# Interface Mutations in a Minibinder Against an Enterobacterales Metallo-endopeptidase Domain

The surface covered by the binder was largely helical, with a nonpolar patch at one end, a loop at the other, and pairs of acidic residues and histidines between them. It belonged to a lysine-specific metallo-endopeptidase domain-containing protein from Enterobacterales.

Target sequence: MAKTKWPKLPRFFVPLFHCANVYLCRSKEEWQQAEKALGVSLADVSMFNGACRHFFDDVTGENVYLIGVFDNSVSTLVHECAHATFYCCNDVGVTIDTGTANETYCYLLDRMFSAFLPYIKQD

Starting minibinder, 87 residues: MSKSDLQDLEAILRFMRKIMARVMARAKASGGQDTDEDAKFSREELEELAKEEIKNLSPEARERVIQAGMKFLEAMQEYDAAQAANQ

Folding the sequences together gives this model.
Amino acid sequence: MAKTKWPKLPRFFVPLFHCANVYLCRSKEEWQQAEKALGVSLADVSMFNGACRHFFDDVTGENVYLIGVFDNSVSTLVHECAHATFYCCNDVGVTIDTGTANETYCYLLDRMFSAFLPYIKQD
Amino acid sequence: MSKSDLQDLEAILRFMRKIMARVMARAKASGGQDTDEDAKFSREELEELAKEEIKNLSPEARERVIQAGMKFLEAMQEYDAAQAANQ
């Protein structure tokens, strides 16, 4: 059986909850390699500018969030970070409604977006 | 990180917080009855909401900030739709 190596990807370890690692794929090739290394079914991203999937590693008990930005755009990064942050809040039981949980969401989004922005080339 | 990246970063972060606050305020006023409508914004509404963040930006930077806000709203709407389906 061929062994697929984990690609070298920018990583963001989720603060506060320490519940997950988030990885940035900047190409569809990096995305496919990451999915193969995780041993999960391959998503068809051929027509997309970005992607976000979340996985639960049954062995480690940790979440892995995979975000893809395939068009080098900041707006795509925002979109996928927003999804990953929603997954994170949902996975740790933080409610995102009219209550105080919106500050937790915004903090996590701010930190994640700030961590990944330097890896996105802008014109 | 370039100086234009830092300028965009601050504007985008502040704008996303304003969007979230407005959506939450609408949800509270509606009692959570229509979450799709709570996250609905016209381009003009977004520009008004972001006016302080974009007023000193170049036309190109302004467009990047507005597009980032639009994409953030898309993600919120997609999440709300998925939660409503309770999949």
């Amino acid at each position: 059986m061929a062994k697929t190596k984990w690609p070298k990807l920018p990583r963001f370890f989720v603060p506060l909850f320490h519940c997950a690692n988030v990885y940035l794929c900047r190409s569809k090739e990096e995305w496919q390699q990451a999915e193969k290394a995780l041993g999960v079914s391959l998503a068809d991203v051929s027509m997309f500018n970005g992607a976000c999937r979340h996985f639960f590693d049954d062995v480690t008990g940790e979440n892995v969030y995979l975000i893809g930005v395939f068009d080098n755009s900041v707006s795509t990064l925002v979109h996928e970070c927003a999804h990953a942050t929603f997954y994170c809040c949902n996975d740790v039981g933080v409610t995102i409604d009219t209550g105080t949980a919106n500050e937790t969401y915004c903090y996590l989004l701010d930190r994640m977006f700030s961590a990944f922005l330097p890896y996105i080339k802008q014109d | 990180m370039s100086k234009s990246d830092l300028q965009d970063l601050e504007a985008i972060l502040r704008f996303m917080r304003k969007i979230m606050a407005r959506v939450m305020a609408r949800a509270k006023a509606s009692g959570g009855q229509d979450t799709d409508e709570d996250a609905k914004f016209s381009r003009e509404e977004l520009e008004e909401l972001a006016k302080e963040e974009i007023k000193n930006l170049s036309p190109e930077a302004r467009e990047r900030v507005i597009q980032a806000g639009m994409k953030f709203l898309e993600a919120m709407q997609e999440y709300d739709a998925a939660q409503a389906a309770n999949q």

Binder helix 1 ran from target F113 and L117, past the acidic E103 and D110, to the target loop at D97 and T98. Binder helix 3 lay along target H79, H83 and F86. All structures and binding effects were computed, and none was tested by experiment.

Each trial mutated the reference, meaning the best design so far, initially the starting sequence. Mutations were carried forward only when the variant ranked higher. Residues belong to the binder unless marked as the target's.

## 1. R62K and Y79H

On this prediction, R62K with Y79H left binding essentially unchanged. Neither side chain at position 62 made a lasting contact. Histidine at 79 rested against target F86 as tyrosine had, suggesting that a smaller ring could serve there.

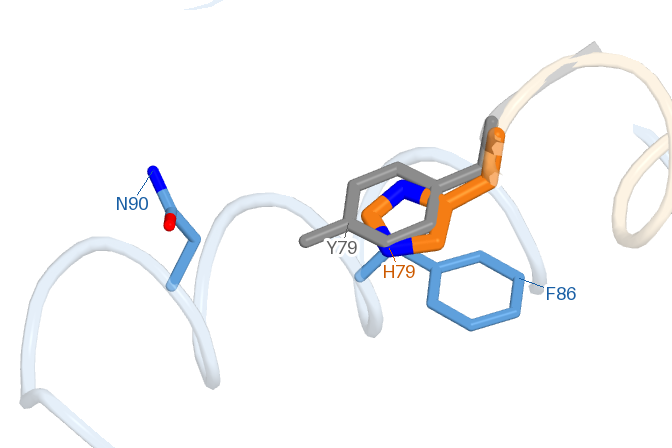
Y79H beside target F86 and N90, with the old side chain gray, the new one orange and target residues blue. These views use one predicted model apiece and draw its polar contacts as dashes; the description keeps to bonds found in a majority of the models.

## 2. M1I and R17W

The M1I and R17W variant was predicted to be a much weaker binder than the reference. M1 had touched target L117 and P118, while R17 had formed salt bridges with target E103 and D110. The variant could not be placed reliably on the target. Replacing a complementary charge with a bulky neutral ring was a plausible cause, although M1I may have contributed.

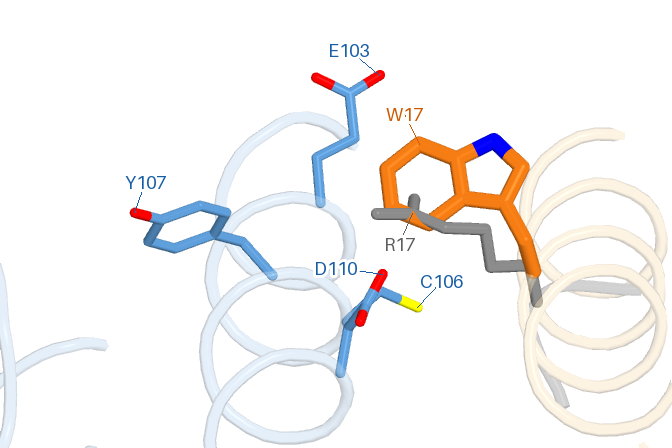
R17W with target E103, C106, Y107 and D110.

## 3. M24R and K28R

With M24R and K28R in place, the modelled binder underperformed the reference. M24 had lain against target D97 and T98, whereas arginine met target G99 instead. Position 28 lost its marginal contact with target T98, and M16 parted from target V78. The loop may have suited methionine better than a charged side chain, but the mutations were not separated.

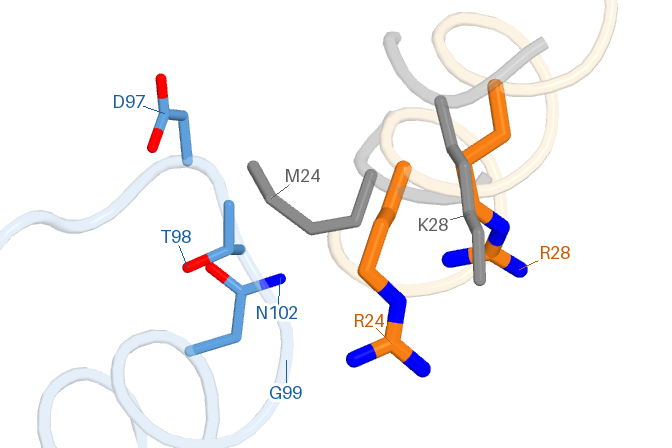
M24R and K28R near target D97, T98, G99 and N102.

## 4. L13I and Y79H

The predicted binding outlook for L13I with Y79H was strongly negative. Isoleucine, which branches closer to the backbone than leucine, kept the contact with target D110 but lost target F113. H79 stayed on target F86, reached target Y87 and hydrogen-bonded to target H83. Since Y79H had been tolerated in trial 1, the penalty plausibly involved L13I or the combination.

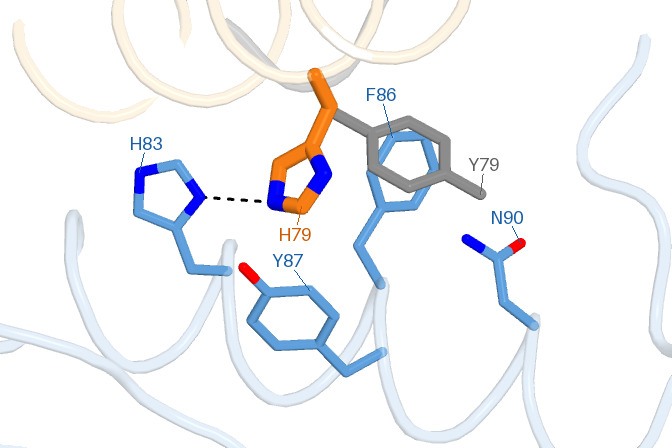
Y79H among target H83, F86, Y87 and N90.

## 5. M20Q and K71R

M20Q and K71R were predicted to make little difference to binding. M20 had touched target N102, Y105 and C106, of which the more polar glutamine retained only Y105. R71 preserved lysine's contacts with target S75 and H79 and added hydrogen bonds to target T76 and H79. A gain on one helix may have offset a loss on the other.

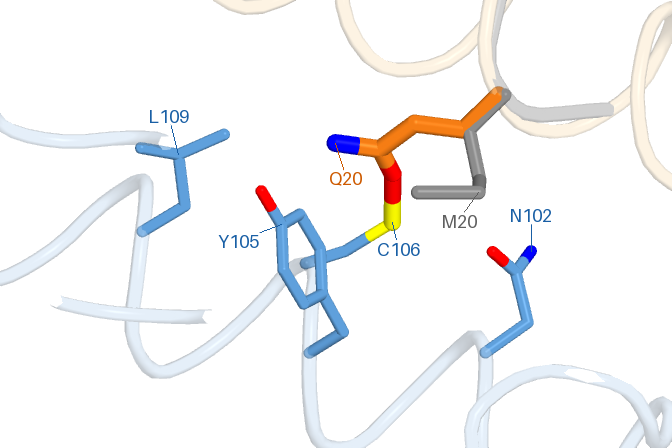
M20Q with target N102, Y105, C106 and L109.

## 6. D5L and D80F

The variant carrying D5L and D80F was, by computation, much the stronger binder, and it became the reference. D5 had only grazed target L117 and Q122, whereas leucine settled against both, consistent with a nonpolar side chain suiting that patch. Position 80 had no persistent contact before or after, so the contacts did not explain any part it played. Neither mutation could be credited alone.

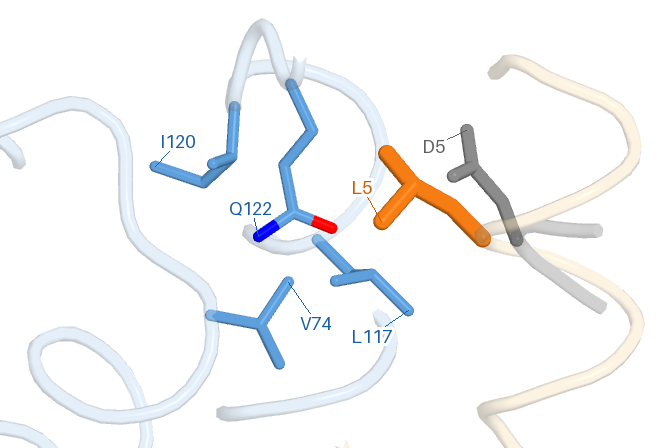
D5L near target V74, L117, I120 and Q122.

## 7. L13I and D34I

With L13I and D34I, the binder was predicted to outperform the reference, and both mutations were carried forward. Position 13 touched target D110 either way. In the binder's loop, D34 had made no stable contact, but isoleucine lay against target I96, D97 and T98. Elsewhere, A68 reached target V78, F80 met target I96, and Y79 hydrogen-bonded to target N90.

Exchanging a negative charge for nonpolar surface near target D97 offered a reasonable explanation. L13I, also present in trial 4, may have cost less here because L13 in this reference already lacked the contact with target F113.

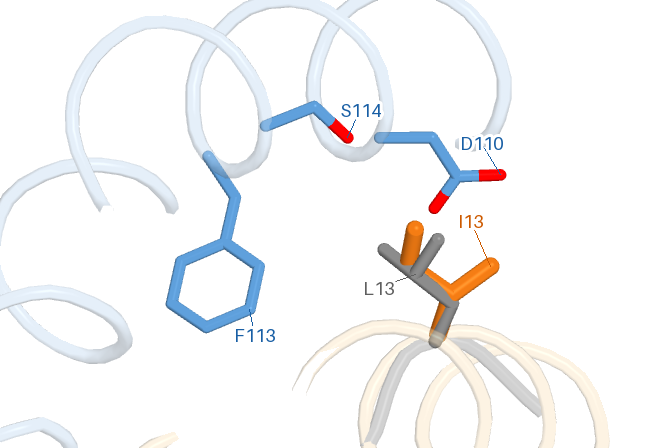
L13I beside target D110, F113 and S114.

## 8. R64H and A75T

For R64H with A75T, the computed binding outlook was sharply unfavorable. Position 64 gave up only a glancing contact with target Q122. A75 had sat against target H79 and H83, while threonine met target A82, H83 and F86, and E78 lost its packing against target H83. The branched side chain may have disturbed a close fit between helices.

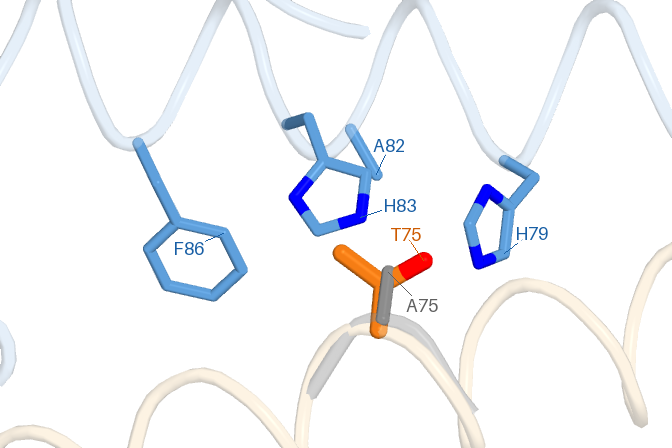
A75T with target H79, A82, H83 and F86.

## 9. L5D and Y79H

As modelled, L5D with Y79H left binding about the same. The restored aspartate still contacted target L117. H79 kept target F86 but lost tyrosine's hydrogen bond to target N90, while a backbone hydrogen bond appeared between K71 and target H79. Leucine at 5 thus seemed dispensable in this setting, raising the possibility that D80F had mattered in trial 6.

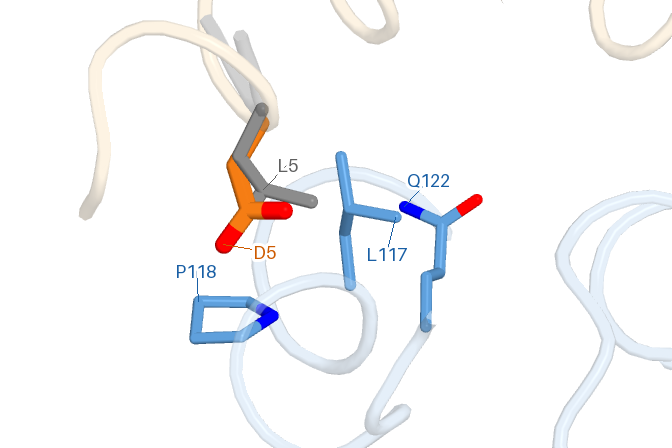
L5D near target L117, P118 and Q122.

## 10. E74D and M76R

Built from the reference, the E74D and M76R variant was expected to bind far more weakly. E74 had hydrogen-bonded to target H79, which the shorter aspartate scarcely reached. R76 remained against target F86 but brought a charge to a previously nonpolar contact. R17 also lost its salt bridge to target D110, and M24 and I34 both left target I96, suggesting a disturbance that spread across the interface.

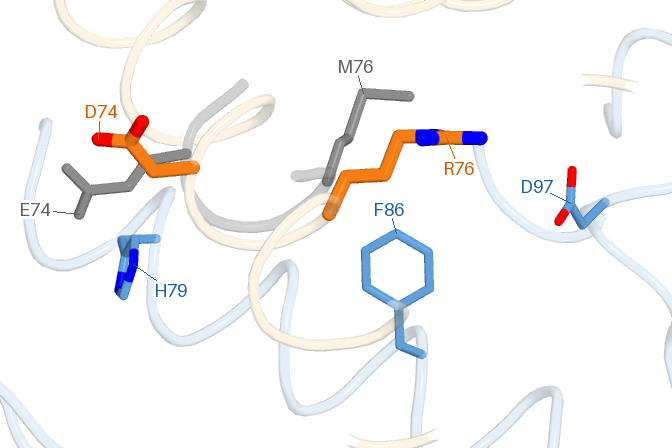
M76R and E74D with target H79, F86 and D97.

## 11. F72Y and Y79H

With F72Y and Y79H in place, the binder matched the reference in prediction. Y72 kept phenylalanine's contacts with target A82, Y105 and L109 and added target V78, so the site apparently had room for a hydroxyl. Position 79 stayed on target F86, gained target Y87 and switched its hydrogen bond from target N90 to H83. Other shifts, including M20 moving from target N102 to I96, brought no evident net benefit.

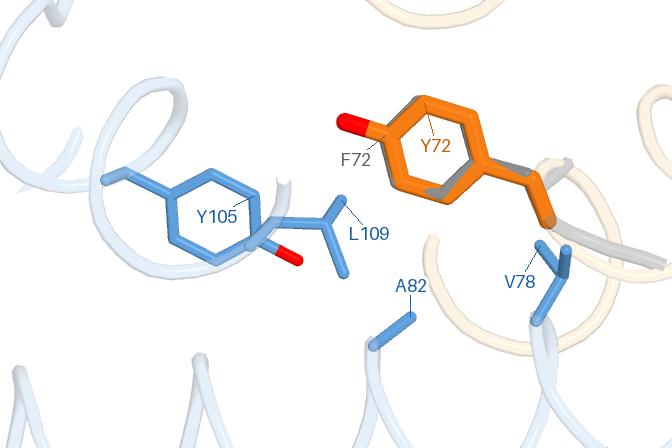
F72Y among target V78, A82, Y105 and L109.

## 12. I12L and I34K

The modelled outlook for binding with I12L and I34K was strongly negative. Position 12 remained against target F113. Lysine at 34 exchanged isoleucine's packing on target I96, D97 and T98 for a hydrogen bond to the backbone of target I96. Contacts of L9 with target S114 and A68 with target V78 disappeared, as did the bond from Y79 to target N90. Lost loop packing seemed the likelier cause, though I12L was not excluded.

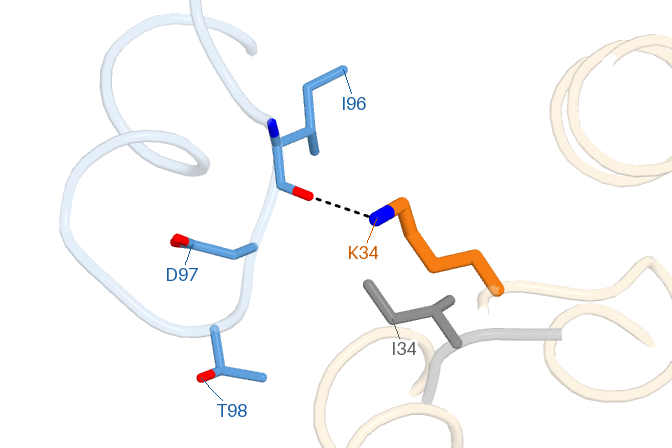
I34K beside target I96, D97 and T98.

## 13. G32S and A75L

On this prediction, G32S with A75L made binding much weaker. G32 had only brushed target T98, whereas A75 had fitted against target H79 and H83. No dependable bound arrangement emerged, so new contacts could not be read. Crowding by leucine would agree with trial 8, although losing a flexible loop glycine might also have mattered.

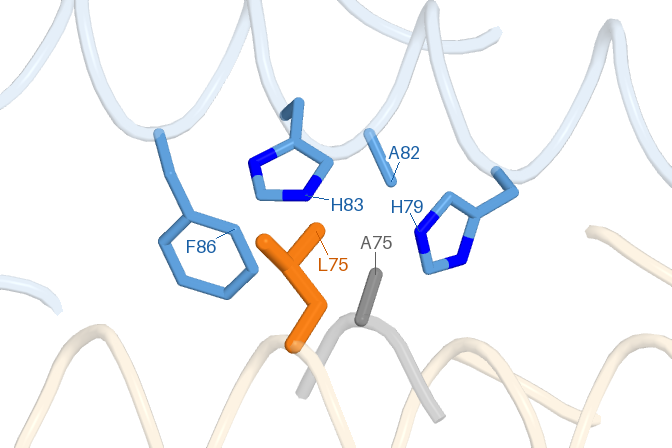
A75L with target H79, A82, H83 and F86.

## 14. I34Y and A75Y

The I34Y and A75Y variant was computed to be by far the weaker binder. Large rings replaced both the isoleucine on the target loop and the alanine facing target H79 and H83, and the binder's placement became uncertain. Every enlargement of A75 had now accompanied a large loss, pointing to limited space, though always alongside a second mutation.

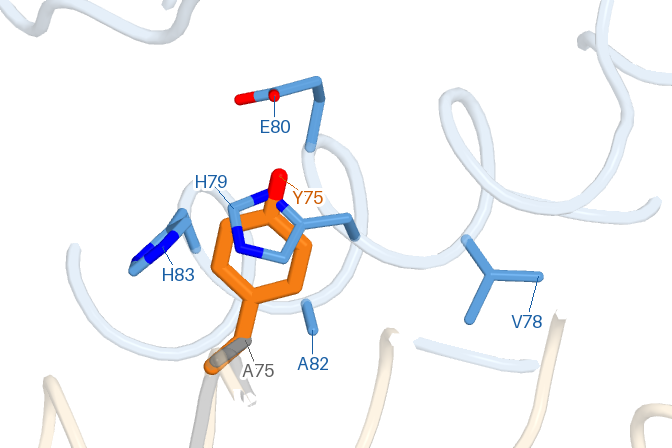
A75Y, with the variant laid onto the earlier design's pose, near target V78, H79, E80, A82 and H83.

## 15. I34H and Y79F

Carrying I34H and Y79F, the binder was predicted to fall short of the reference. Like lysine, histidine at 34 traded loop packing for a hydrogen bond to the backbone of target I96. F79 touched target F86 and I96 but lacked the hydroxyl that had bonded to target N90, and F80 lost target I96. Since that bond had seemed expendable in trials 9 and 11, position 34 was the more plausible source of the decline.

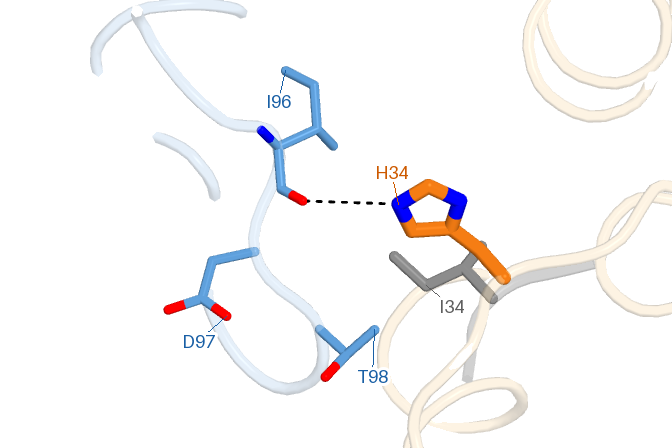
I34H beside target I96, D97 and T98.

## 16. I12V and F72Y

The predicted binding outlook for I12V with F72Y was neutral. The smaller valine still reached target F113, and Y72 again added target V78 to phenylalanine's contacts. A backbone hydrogen bond also formed between K71 and target H79. Both conservative changes appeared to preserve the existing fit.

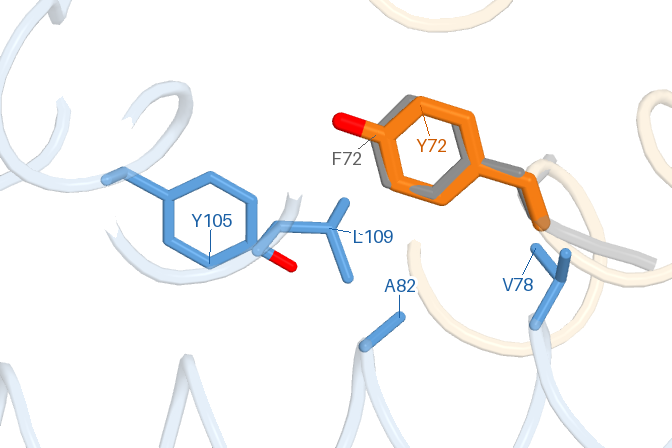
F72Y with target V78, A82, Y105 and L109.

## The best design and the target's preferences

The best design was the variant from trial 7, carrying D5L, L13I, D34I and D80F. It was predicted to bind far better than the starting design, with a confidently modelled interface.

Final sequence: MSKSLLQDLEAIIRFMRKIMARVMARAKASGGQITDEDAKFSREELEELAKEEIKNLSPEARERVIQAGMKFLEAMQEYFAAQAANQ

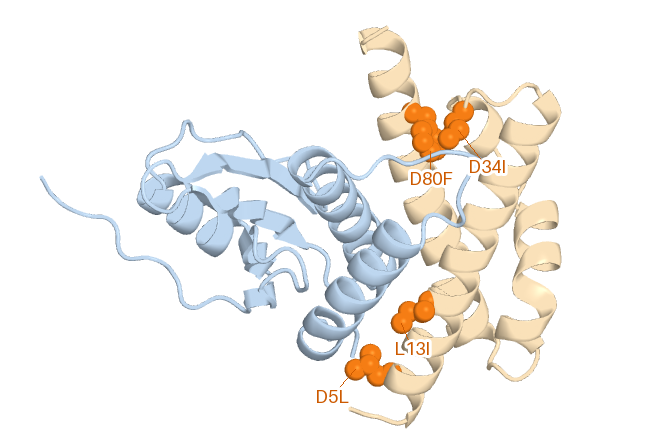
The whole final complex, with the target pale blue, the binder pale orange and side chains that differ from the start as orange spheres.

Because mutations came in pairs, preferences at single positions remained inferences. On helix 1, the predictions favored R17 paired with target E103 and D110, flanked by nonpolar residues: L9 and an aliphatic side chain at 12 against target F113, and M24 against the target loop. They also favored isoleucine at 34 on target I96, D97 and T98, with F80 nearby. On helix 3, they favored an aromatic ring at 72, glutamate at 74 reaching target H79, alanine at 75 against the target's histidines, and methionine at 76 with a ring at 79 against target F86. Positions 5, 20 and 71 appeared more tolerant.

The changes to avoid, on these predictions, were replacing R17 with a bulky neutral residue, enlarging A75, shortening E74 while placing a charge at 76, and substituting charged or polar side chains for the nonpolar ones at 24 and 34.